# Fitting a Three-Helix Binder to a Greasy Groove with Polar Edges

The target is a bacterial protein that contains a DUF1697 domain. The binder is a 70-residue minibinder, and its first two helices do the work at the interface. The site poses a mixed chemical problem. Pro93, Phe94, Ile120, Ile133 and Ile135 of the target offer hydrophobic surface, which rewards well-shaped nonpolar side chains. Around them lie Glu116, Asn117, Asn123 and Lys127, which ask for charge or hydrogen-bonding partners, and a strand whose backbone can also be bonded. Each design below changes the running best, and the reader can try to guess the result before reading on. The structures and the effects on binding all come from computational prediction, so they are reasonable guesses, not laboratory measurements.

Target sequence: MATNTFIAFIRGINVSGCNKIKMTELQQLFIELDFKNVTTYIQSGNVVFRTNLEELDKIEQQIINGIKQTFGYLVQVIVLTKKSLETIYVSNPFLQDPNIDITKLHVTLLSNKPNENDIIPLNTLSKNEDTFIIIDKTIYLYCPNGYGKTPLNNNLFERKLKISATTRNWNTISKLVEISNL

Starting binder sequence: SKEERKELFRLFMKAYKMIQKVMEIAAKKGNDELAQEMLKLQKELLKSSTIEENRKILEKAEKLYEKYKN

Predicted complex (target, then binder):
């Protein structure tokens, strides 16, 4: 049976003392779900793994249920194929500026493609020098004054687009691409 | 070339921001047709790969901005 590489992004664990999960315990859960080559990366809950399962929704639901049964938390999970992550990595339009400060770049991953009628009012929310570009199921963010001060946060996108979202800094995306190629 | 890539990105961002300005005007005026036109133009910009394409898209957005800004 052929296996493929996937990346799970877990929303809202280890934030401000809430939904605490040790990365060693998270790794063990993925092994118990019969996922192979499980590697966690940092406390925000990024996991690279292999499985012969092909359907992203089924994989996501197994992880969601596993986290609920093991840790008692109901959290959202976005799973990407290795190919989808690589596409996100090479498609960041802000990287066409060779002088961009990559520490100011973030990516908001969406669970579904947003409804076009929800995108239009979102485009009117620009404030300060912060900029976003929506491509398919990905929002690329450039926050020159830092992400902690931006109104363009994960909760805003979820509320305006009415879909689940998870945000990671660009260094995390870059590291996960590197790990997925090991 | 590096200079061409910089100009490509500069025009892309200028066009993207101009489209957002026109979308804001459309929303304030309740002009759904203009908003949908700008969404289509945004999709064109995201598929664009040349300076000339980006320039044409920017010029179109600028004309619509001037037409509707008041």
């Amino acid at each position: 049976m052929a296996t493929n590489t996937f990346i799970a992004f877990i929303r809202g664990i280890n934030v401000s003392g809430c939904n605490k999960i040790k990365m060693t315990e998270l790794q063990q859960l993925f092994i118990e779900l019969d996922f192979k080559n499980v590697t966690t990366y940092i406390q925000s809950g990024n996991v690279v793994f292999r499985t012969n399962l092909e359907e992203l929704d089924k994989i996501e639901q197994q992880i969601i249920n596993g986290i609920k049964q093991t840790f008692g938390y109901l959290v959202q999970v976005i799973v990407l194929t290795k190919k989808s992550l690589e596409t996100i990595y090479v498609s960041n339009p802000f990287l066409q500026d060779p002088n961009i400060d990559i520490t100011k770049l973030h990516v908001t991953l969406l669970s579904n493609k947003p409804n076009e009628n929800d995108i239009i009012p979102l485009n009117t929310l620009s404030k300060n020098e912060d900029t976003f570009i929506i491509i398919d199921k990905t929002i690329y963010l450039y926050c020159p004054n830092g992400y902690g001060k931006t109104p363009l946060n994960n909760n805003l996108f979820e509320r305006k687009l009415k879909i689940s979202a998870t945000t990671r800094n660009w260094n995390t995306i870059s590291k996960l691409v590197e790990i997925s190629n090991l | 070339s590096k200079e061409e890539r910089k100009e490509l990105f500069r025009l892309f961002m200028k066009a993207y921001k101009m489209i957002q300005k026109v979308m804001e005007i459309a929303a304030k005026k309740g002009n759904d047709e203009l908003a949908q036109e700008m969404l289509k133009l945004q999709k064109e910009l995201l598929k664009s790969s040349t300076i000339e394409e980006n320039r044409k898209i920017l010029e179109k957005a600028e004309k619509l901005y001037e037409k509707y800004k008041n």

In the starting binder, helix 1 lays Phe9, Phe12, Met13 and Tyr16 against the hydrophobic surface. Helix 2 brings Leu39 to Ile120 and Lys43 to Glu116.

Design 1 combines two substitutions, M13V in helix 1 and L39I in helix 2. Met13 rests against the target's Phe94 and Ile133, and Leu39 against Glu116 and Ile120. The predicted binding call for M13V with L39I is strongly weakened relative to the running best, which stays as it was. The model no longer places the binder with confidence, so no new contacts can be read. Both new residues are still hydrophobic, so altered side-chain shape is a likelier cause than lost greasiness, but the pair cannot be separated.

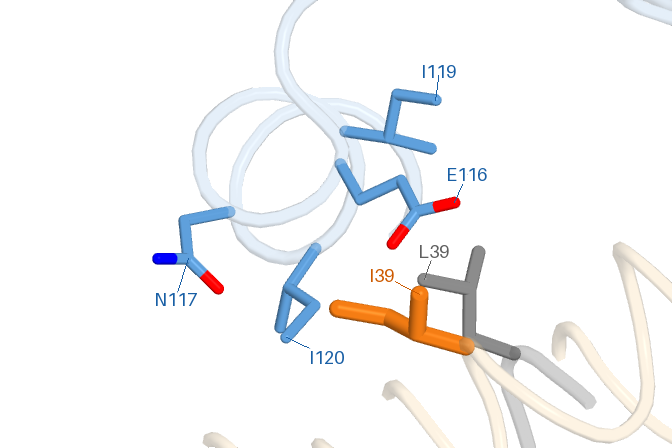
L39I on the binder, near Glu116, Asn117, Ile119 and Ile120 of the target, with the old side chain in gray, the new one in orange and the target's residues in blue. Only one of the repeated predictions is pictured each time, with dashes for its possible hydrogen bonds; the text follows the consensus of the predictions, so the two can differ.

Design 2 pairs K6A with K43Y. Lys6, early in helix 1, lies along the target's Pro98, while Lys43 in helix 2 forms a salt bridge with Glu116. The modelled interface after K6A and K43Y is plausibly less stable, and the running best is kept. Ala6 still meets Pro98, but Tyr43 finds no lasting partner on the target, and Met13 loses Ile133. The missing salt bridge probably contributes, since tyrosine carries no positive charge to offer Glu116.

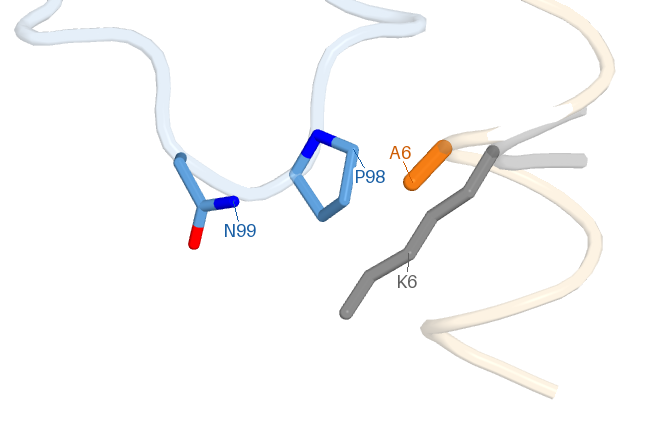
K6A on the binder, beside Pro98 and Asn99 of the target.

Design 3 makes one substitution, L39R, placing a long, positively charged side chain where Leu39 covers Glu116 and Ile120. Under L39R, the predicted affinity of this binder moves downward, and the running best stands. Arg39 does gain a salt bridge with Glu116, but it gives up Ile120, and the whole binder shifts. Lys2, Arg5 and Glu24 pick up new contacts, while Met23 and Ala35 lose theirs. The likely lesson is that a new charge pair does not repay the lost hydrophobic contact.

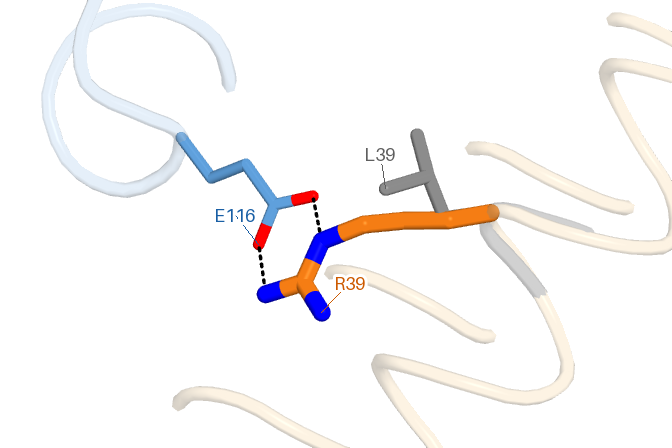
L39R near Glu116 of the target, with the old binder laid onto the new pose.

Design 4 tests Y16V alone. Tyr16 sits mid-helix 1, where its side chain covers the target's Ile133 and hydrogen-bonds to the backbone of Ile134. Against the target, Y16V is predicted to make for a much worse binder, so it is not carried forward. No trustworthy placement remains to inspect. Valine is hydrophobic but far smaller than tyrosine and has no ring, so it probably leaves the space beside Ile133 poorly filled.

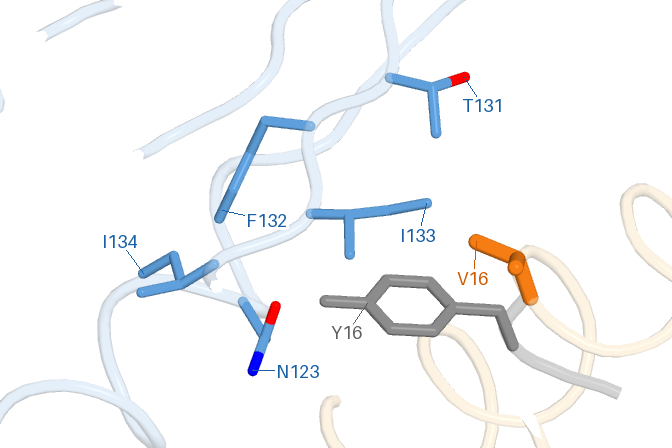
Y16V on the binder, facing Asn123, Thr131, Phe132, Ile133 and Ile134 of the target.

Design 5 brings together F9H, A35L and Q42E. Phe9 spans the target's Pro93, Phe94, Gln96 and Asp97; Ala35 touches Ile120; Gln42 hydrogen-bonds to Asn123. As far as binding the target goes, the trio is predicted to be detrimental, and the running best remains. His9 keeps much of the old surface and adds hydrogen bonds to Gln96 and the backbone of Pro93. Leu35 still meets Ile120, but Glu42 has no steady partner, Leu39 leaves Ile120, and Lys43 loses Glu116. The larger Leu35 may be crowding its neighbors in helix 2, though the three effects cannot be told apart.

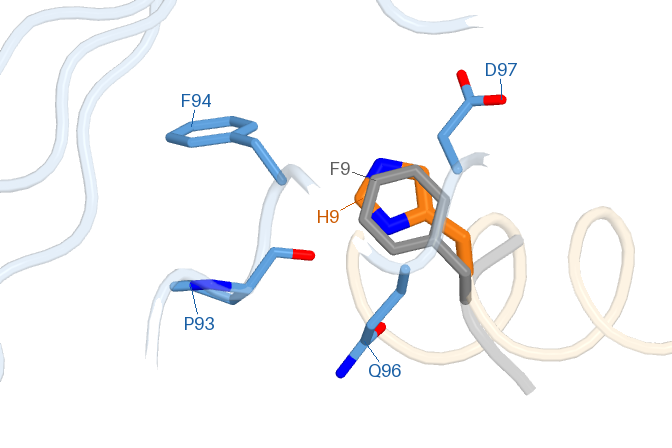
F9H on the binder, among Pro93, Phe94, Gln96 and Asp97 of the target.

Design 6 joins Y16F to M23T. The first removes only the hydroxyl of Tyr16, which bonds to the backbone of Ile134; the second shortens Met23, which leans on Asn123. Predicted affinity for the Y16F and M23T variant goes down sharply, and the running best is unchanged. The binder's position becomes too uncertain to interpret. Threonine is shorter and more polar than methionine, which may matter here, but this design alone cannot say which substitution does the damage.

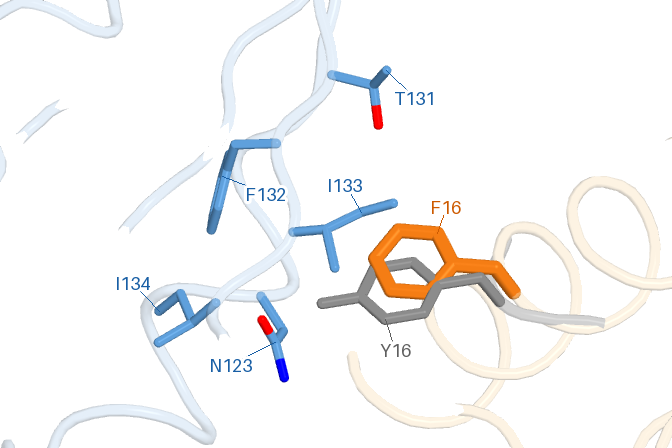
Y16F on the binder, with Asn123, Thr131, Phe132, Ile133 and Ile134 of the target.

Design 7 carries L8D and F9Y. Leu8 has no steady contact with the target, while Phe9 covers Pro93, Phe94, Gln96 and Asp97. The predicted binding call for L8D with F9Y is weakened relative to the running best, which is retained. Asp8 only grazes Gln96. Tyr9 keeps Gln96 and Asp97 but loses Pro93 and Phe94, and Tyr16 drops its bond to the backbone of Ile134. The added hydroxyl probably suits the greasy Pro93 and Phe94 less well, although L8D may share the blame.

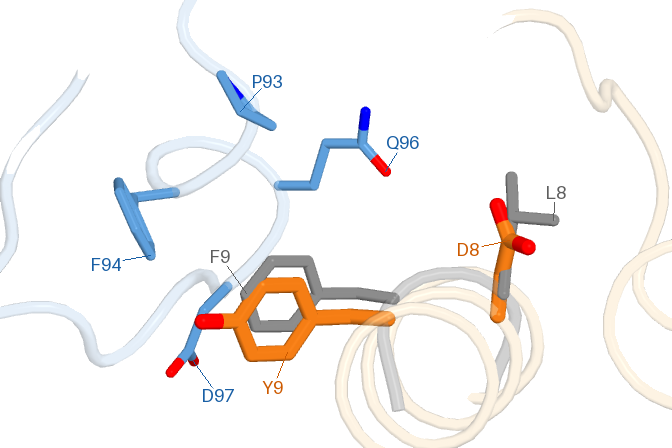
F9Y and L8D on the binder, near Pro93, Phe94, Gln96 and Asp97 of the target.

Design 8 is the single substitution Q36H in helix 2, where Gln36 hydrogen-bonds to the target's Asn117. The modelled interface after Q36H is plausibly more stable, and this design becomes the running best. Oddly, His36 makes only marginal contact with Glu116 and Asn117. Elsewhere, Arg5 reaches Pro98 and Met13 reaches Thr131. The local contacts do not explain the gain; a slightly better overall fit is one possibility.

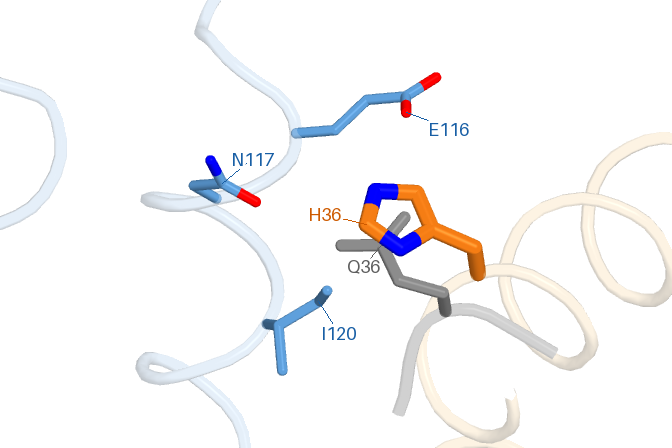
Q36H on the binder, near Glu116, Asn117 and Ile120 of the target.

Design 9 adds Q20N, A35G and K43Y. Gln20 both touches and hydrogen-bonds to Asn123, Ala35 meets Ile120, and Lys43 pairs with Glu116. Under these three substitutions, the predicted affinity of the binder moves upward, and all three are carried forward. Asn20 bonds to the backbone of Asn123 and Ser126, Gly35 hardly meets Ile120, and Tyr43 hydrogen-bonds to Glu116. Tyr16 now reaches Thr131 and bonds to the backbone of Phe132 instead of Ile134, while Met23 gains Ile120. The shorter amide of Asn20 may suit the nearby backbone better, but the gain belongs to the set.

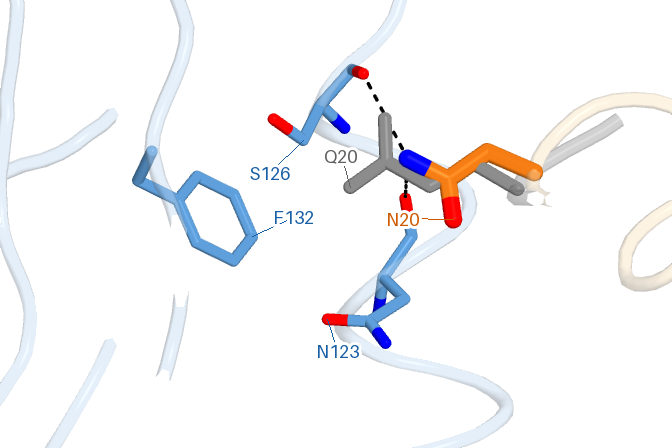
Q20N on the binder, near Asn123, Ser126 and Phe132 of the target.

Design 10 applies H36K, Y43K and I51L. In the running best, His36 hydrogen-bonds to Asn117 and covers Ile120, Tyr43 bonds to Glu116, and Ile51 in helix 3 touches nothing on the target. Against the target, this combination is predicted to make for a much worse binder, so none of it is kept. Lys43 restores the salt bridge with Glu116, but Lys36 only skims Ile120. Met13 and Tyr16 both lose Thr131, and Asn20 loses the backbone of Asn123. A flexible, charged lysine is probably a poor stand-in for the histidine ring beside Ile120, though the substitutions arrive together.

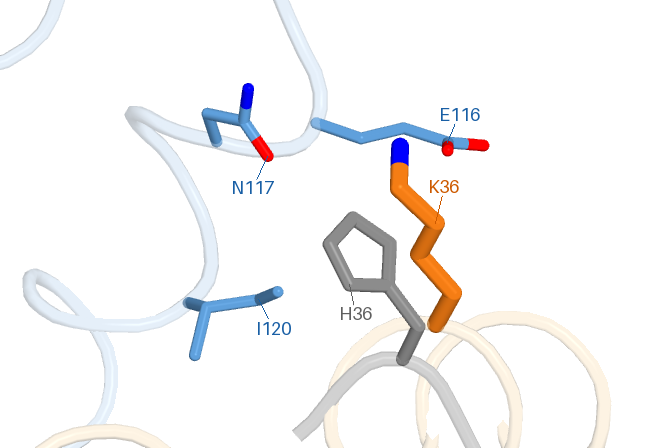
H36K on the binder, near Glu116, Asn117 and Ile120 of the target.

Design 11 returns to Y16F, now alone. Tyr16 covers Thr131 and Ile133 and hydrogen-bonds to the backbone of Phe132. As far as binding the target goes, Y16F is predicted to be about neutral, and the running best stays in place. Phe16 keeps both packing contacts and loses only the hydrogen bond. This suggests that the aromatic ring matters more here than the hydroxyl.

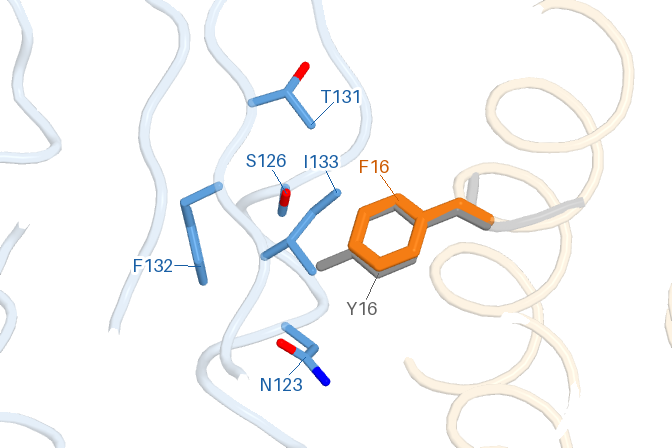
Y16F on the binder, near Asn123, Ser126, Thr131, Phe132 and Ile133 of the target.

Design 12 changes two helix 3 residues, I51L and E59K, neither of which has a steady contact with the target. Predicted affinity for the I51L and E59K variant stays about the same, and the running best is kept. Leu51 and Lys59 also make no steady contact, which fits a region that lies away from the interface.

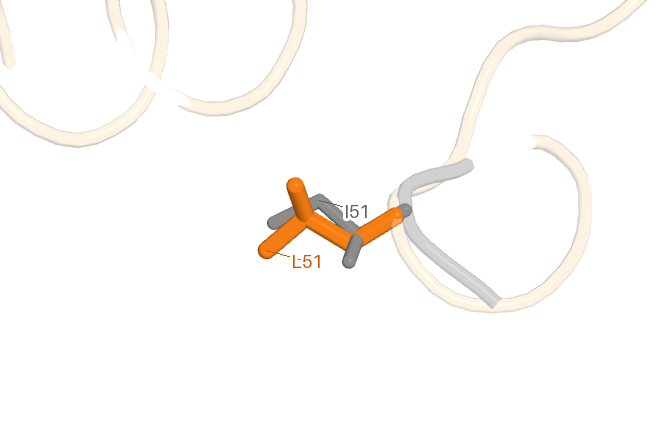
I51L on the binder, with no target residue close enough to be drawn.

Design 13 pairs K14Q with A27V, both in helix 1 and both starting without steady target contacts. The predicted binding call for K14Q with A27V is improved relative to the running best, and both substitutions are carried forward. Gln14 still touches nothing on the target, whereas Val27 now rests on Pro121. The larger hydrophobic side chain plausibly helps by covering more of that surface, but K14Q has not been tested apart from it.

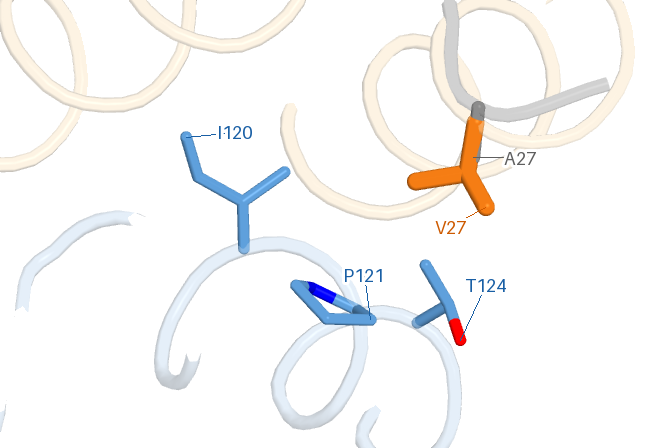
A27V on the binder, near Ile120, Pro121 and Thr124 of the target.

Design 14 is M23D alone. Met23, near the end of helix 1, lies against Ile120 and Asn123. The modelled interface after M23D is plausibly far less stable, and the running best holds. Asp23 still touches Ile120 but not Asn123. Asn20 loses its bond to the backbone of Asn123, and Val27 trades Pro121 for Thr124. A short, charged side chain is probably a poor match for hydrophobic Ile120.

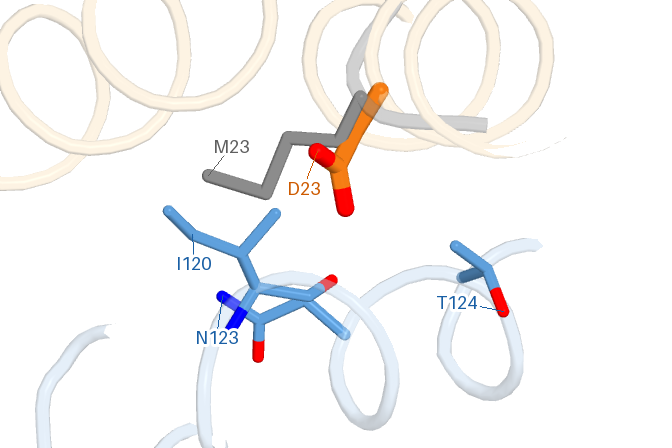
M23D on the binder, near Ile120, Asn123 and Thr124 of the target.

Design 15 combines R5I, Y16E and L39N. Arg5 lightly touches Leu95, Gln96 and Pro98; Tyr16 covers Thr131 and Ile133 and bonds to the backbone of Phe132; Leu39 covers Glu116 and Ile120. Under these three substitutions, the predicted affinity of the binder moves sharply downward, and none is kept. The model finds no dependable placement. Putting a charge beside Ile133 and a polar amide beside Ile120 is a likely cause, though the shares cannot be assigned.

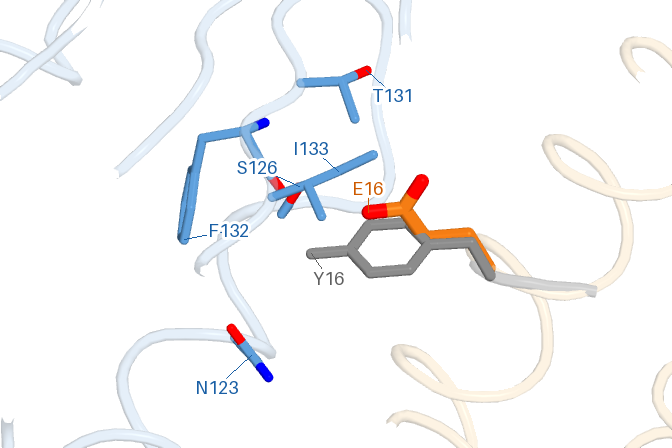
Y16E near Asn123, Ser126, Thr131, Phe132 and Ile133 of the target, with the variant laid onto the earlier design's pose.

The overall best is therefore design 13, which carries Q36H, Q20N, A35G, K43Y, K14Q and A27V. It is predicted to bind far better than the starting binder.

Final binder sequence: SKEERKELFRLFMQAYKMINKVMEIAVKKGNDELGHEMLKLQYELLKSSTIEENRKILEKAEKLYEKYKN

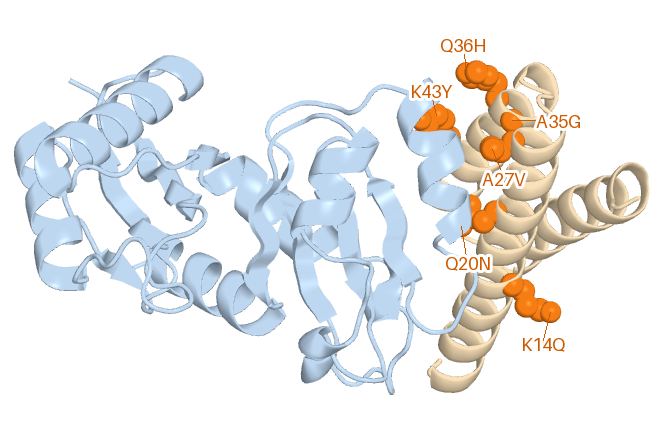
The whole final complex, with the target in pale blue, the binder in pale orange and the side chains that differ from the start as orange spheres.

What does this target want from a binder? The predictions favor a hydrophobic core across both helices. Position 16 needs an aromatic ring against Thr131 and Ile133: phenylalanine does about as well as tyrosine in the later background, while valine alone fails badly. Position 39 needs leucine over Ile120, since arginine alone is worse and the designs with isoleucine or asparagine also lose. Position 23 favors methionine; aspartate alone is strongly unfavorable. Phenylalanine at 9 and methionine at 13 look worth keeping, though their replacements were tested only in company.

At the polar edges, fit seems to count for more than charge. Histidine at 36 is favored over glutamine, and asparagine at 20 belongs to a winning set with glycine at 35 and tyrosine at 43. Tyrosine at 43 also appears in a losing pair, so its own value is unsettled. Valine at 27 is a promising way to cover Pro121. The things to avoid are charged or undersized side chains facing the isoleucines, and trading hydrophobic cover for a single salt bridge. Helix 3 positions 51 and 59 offer little leverage, because they lie out of the target's reach.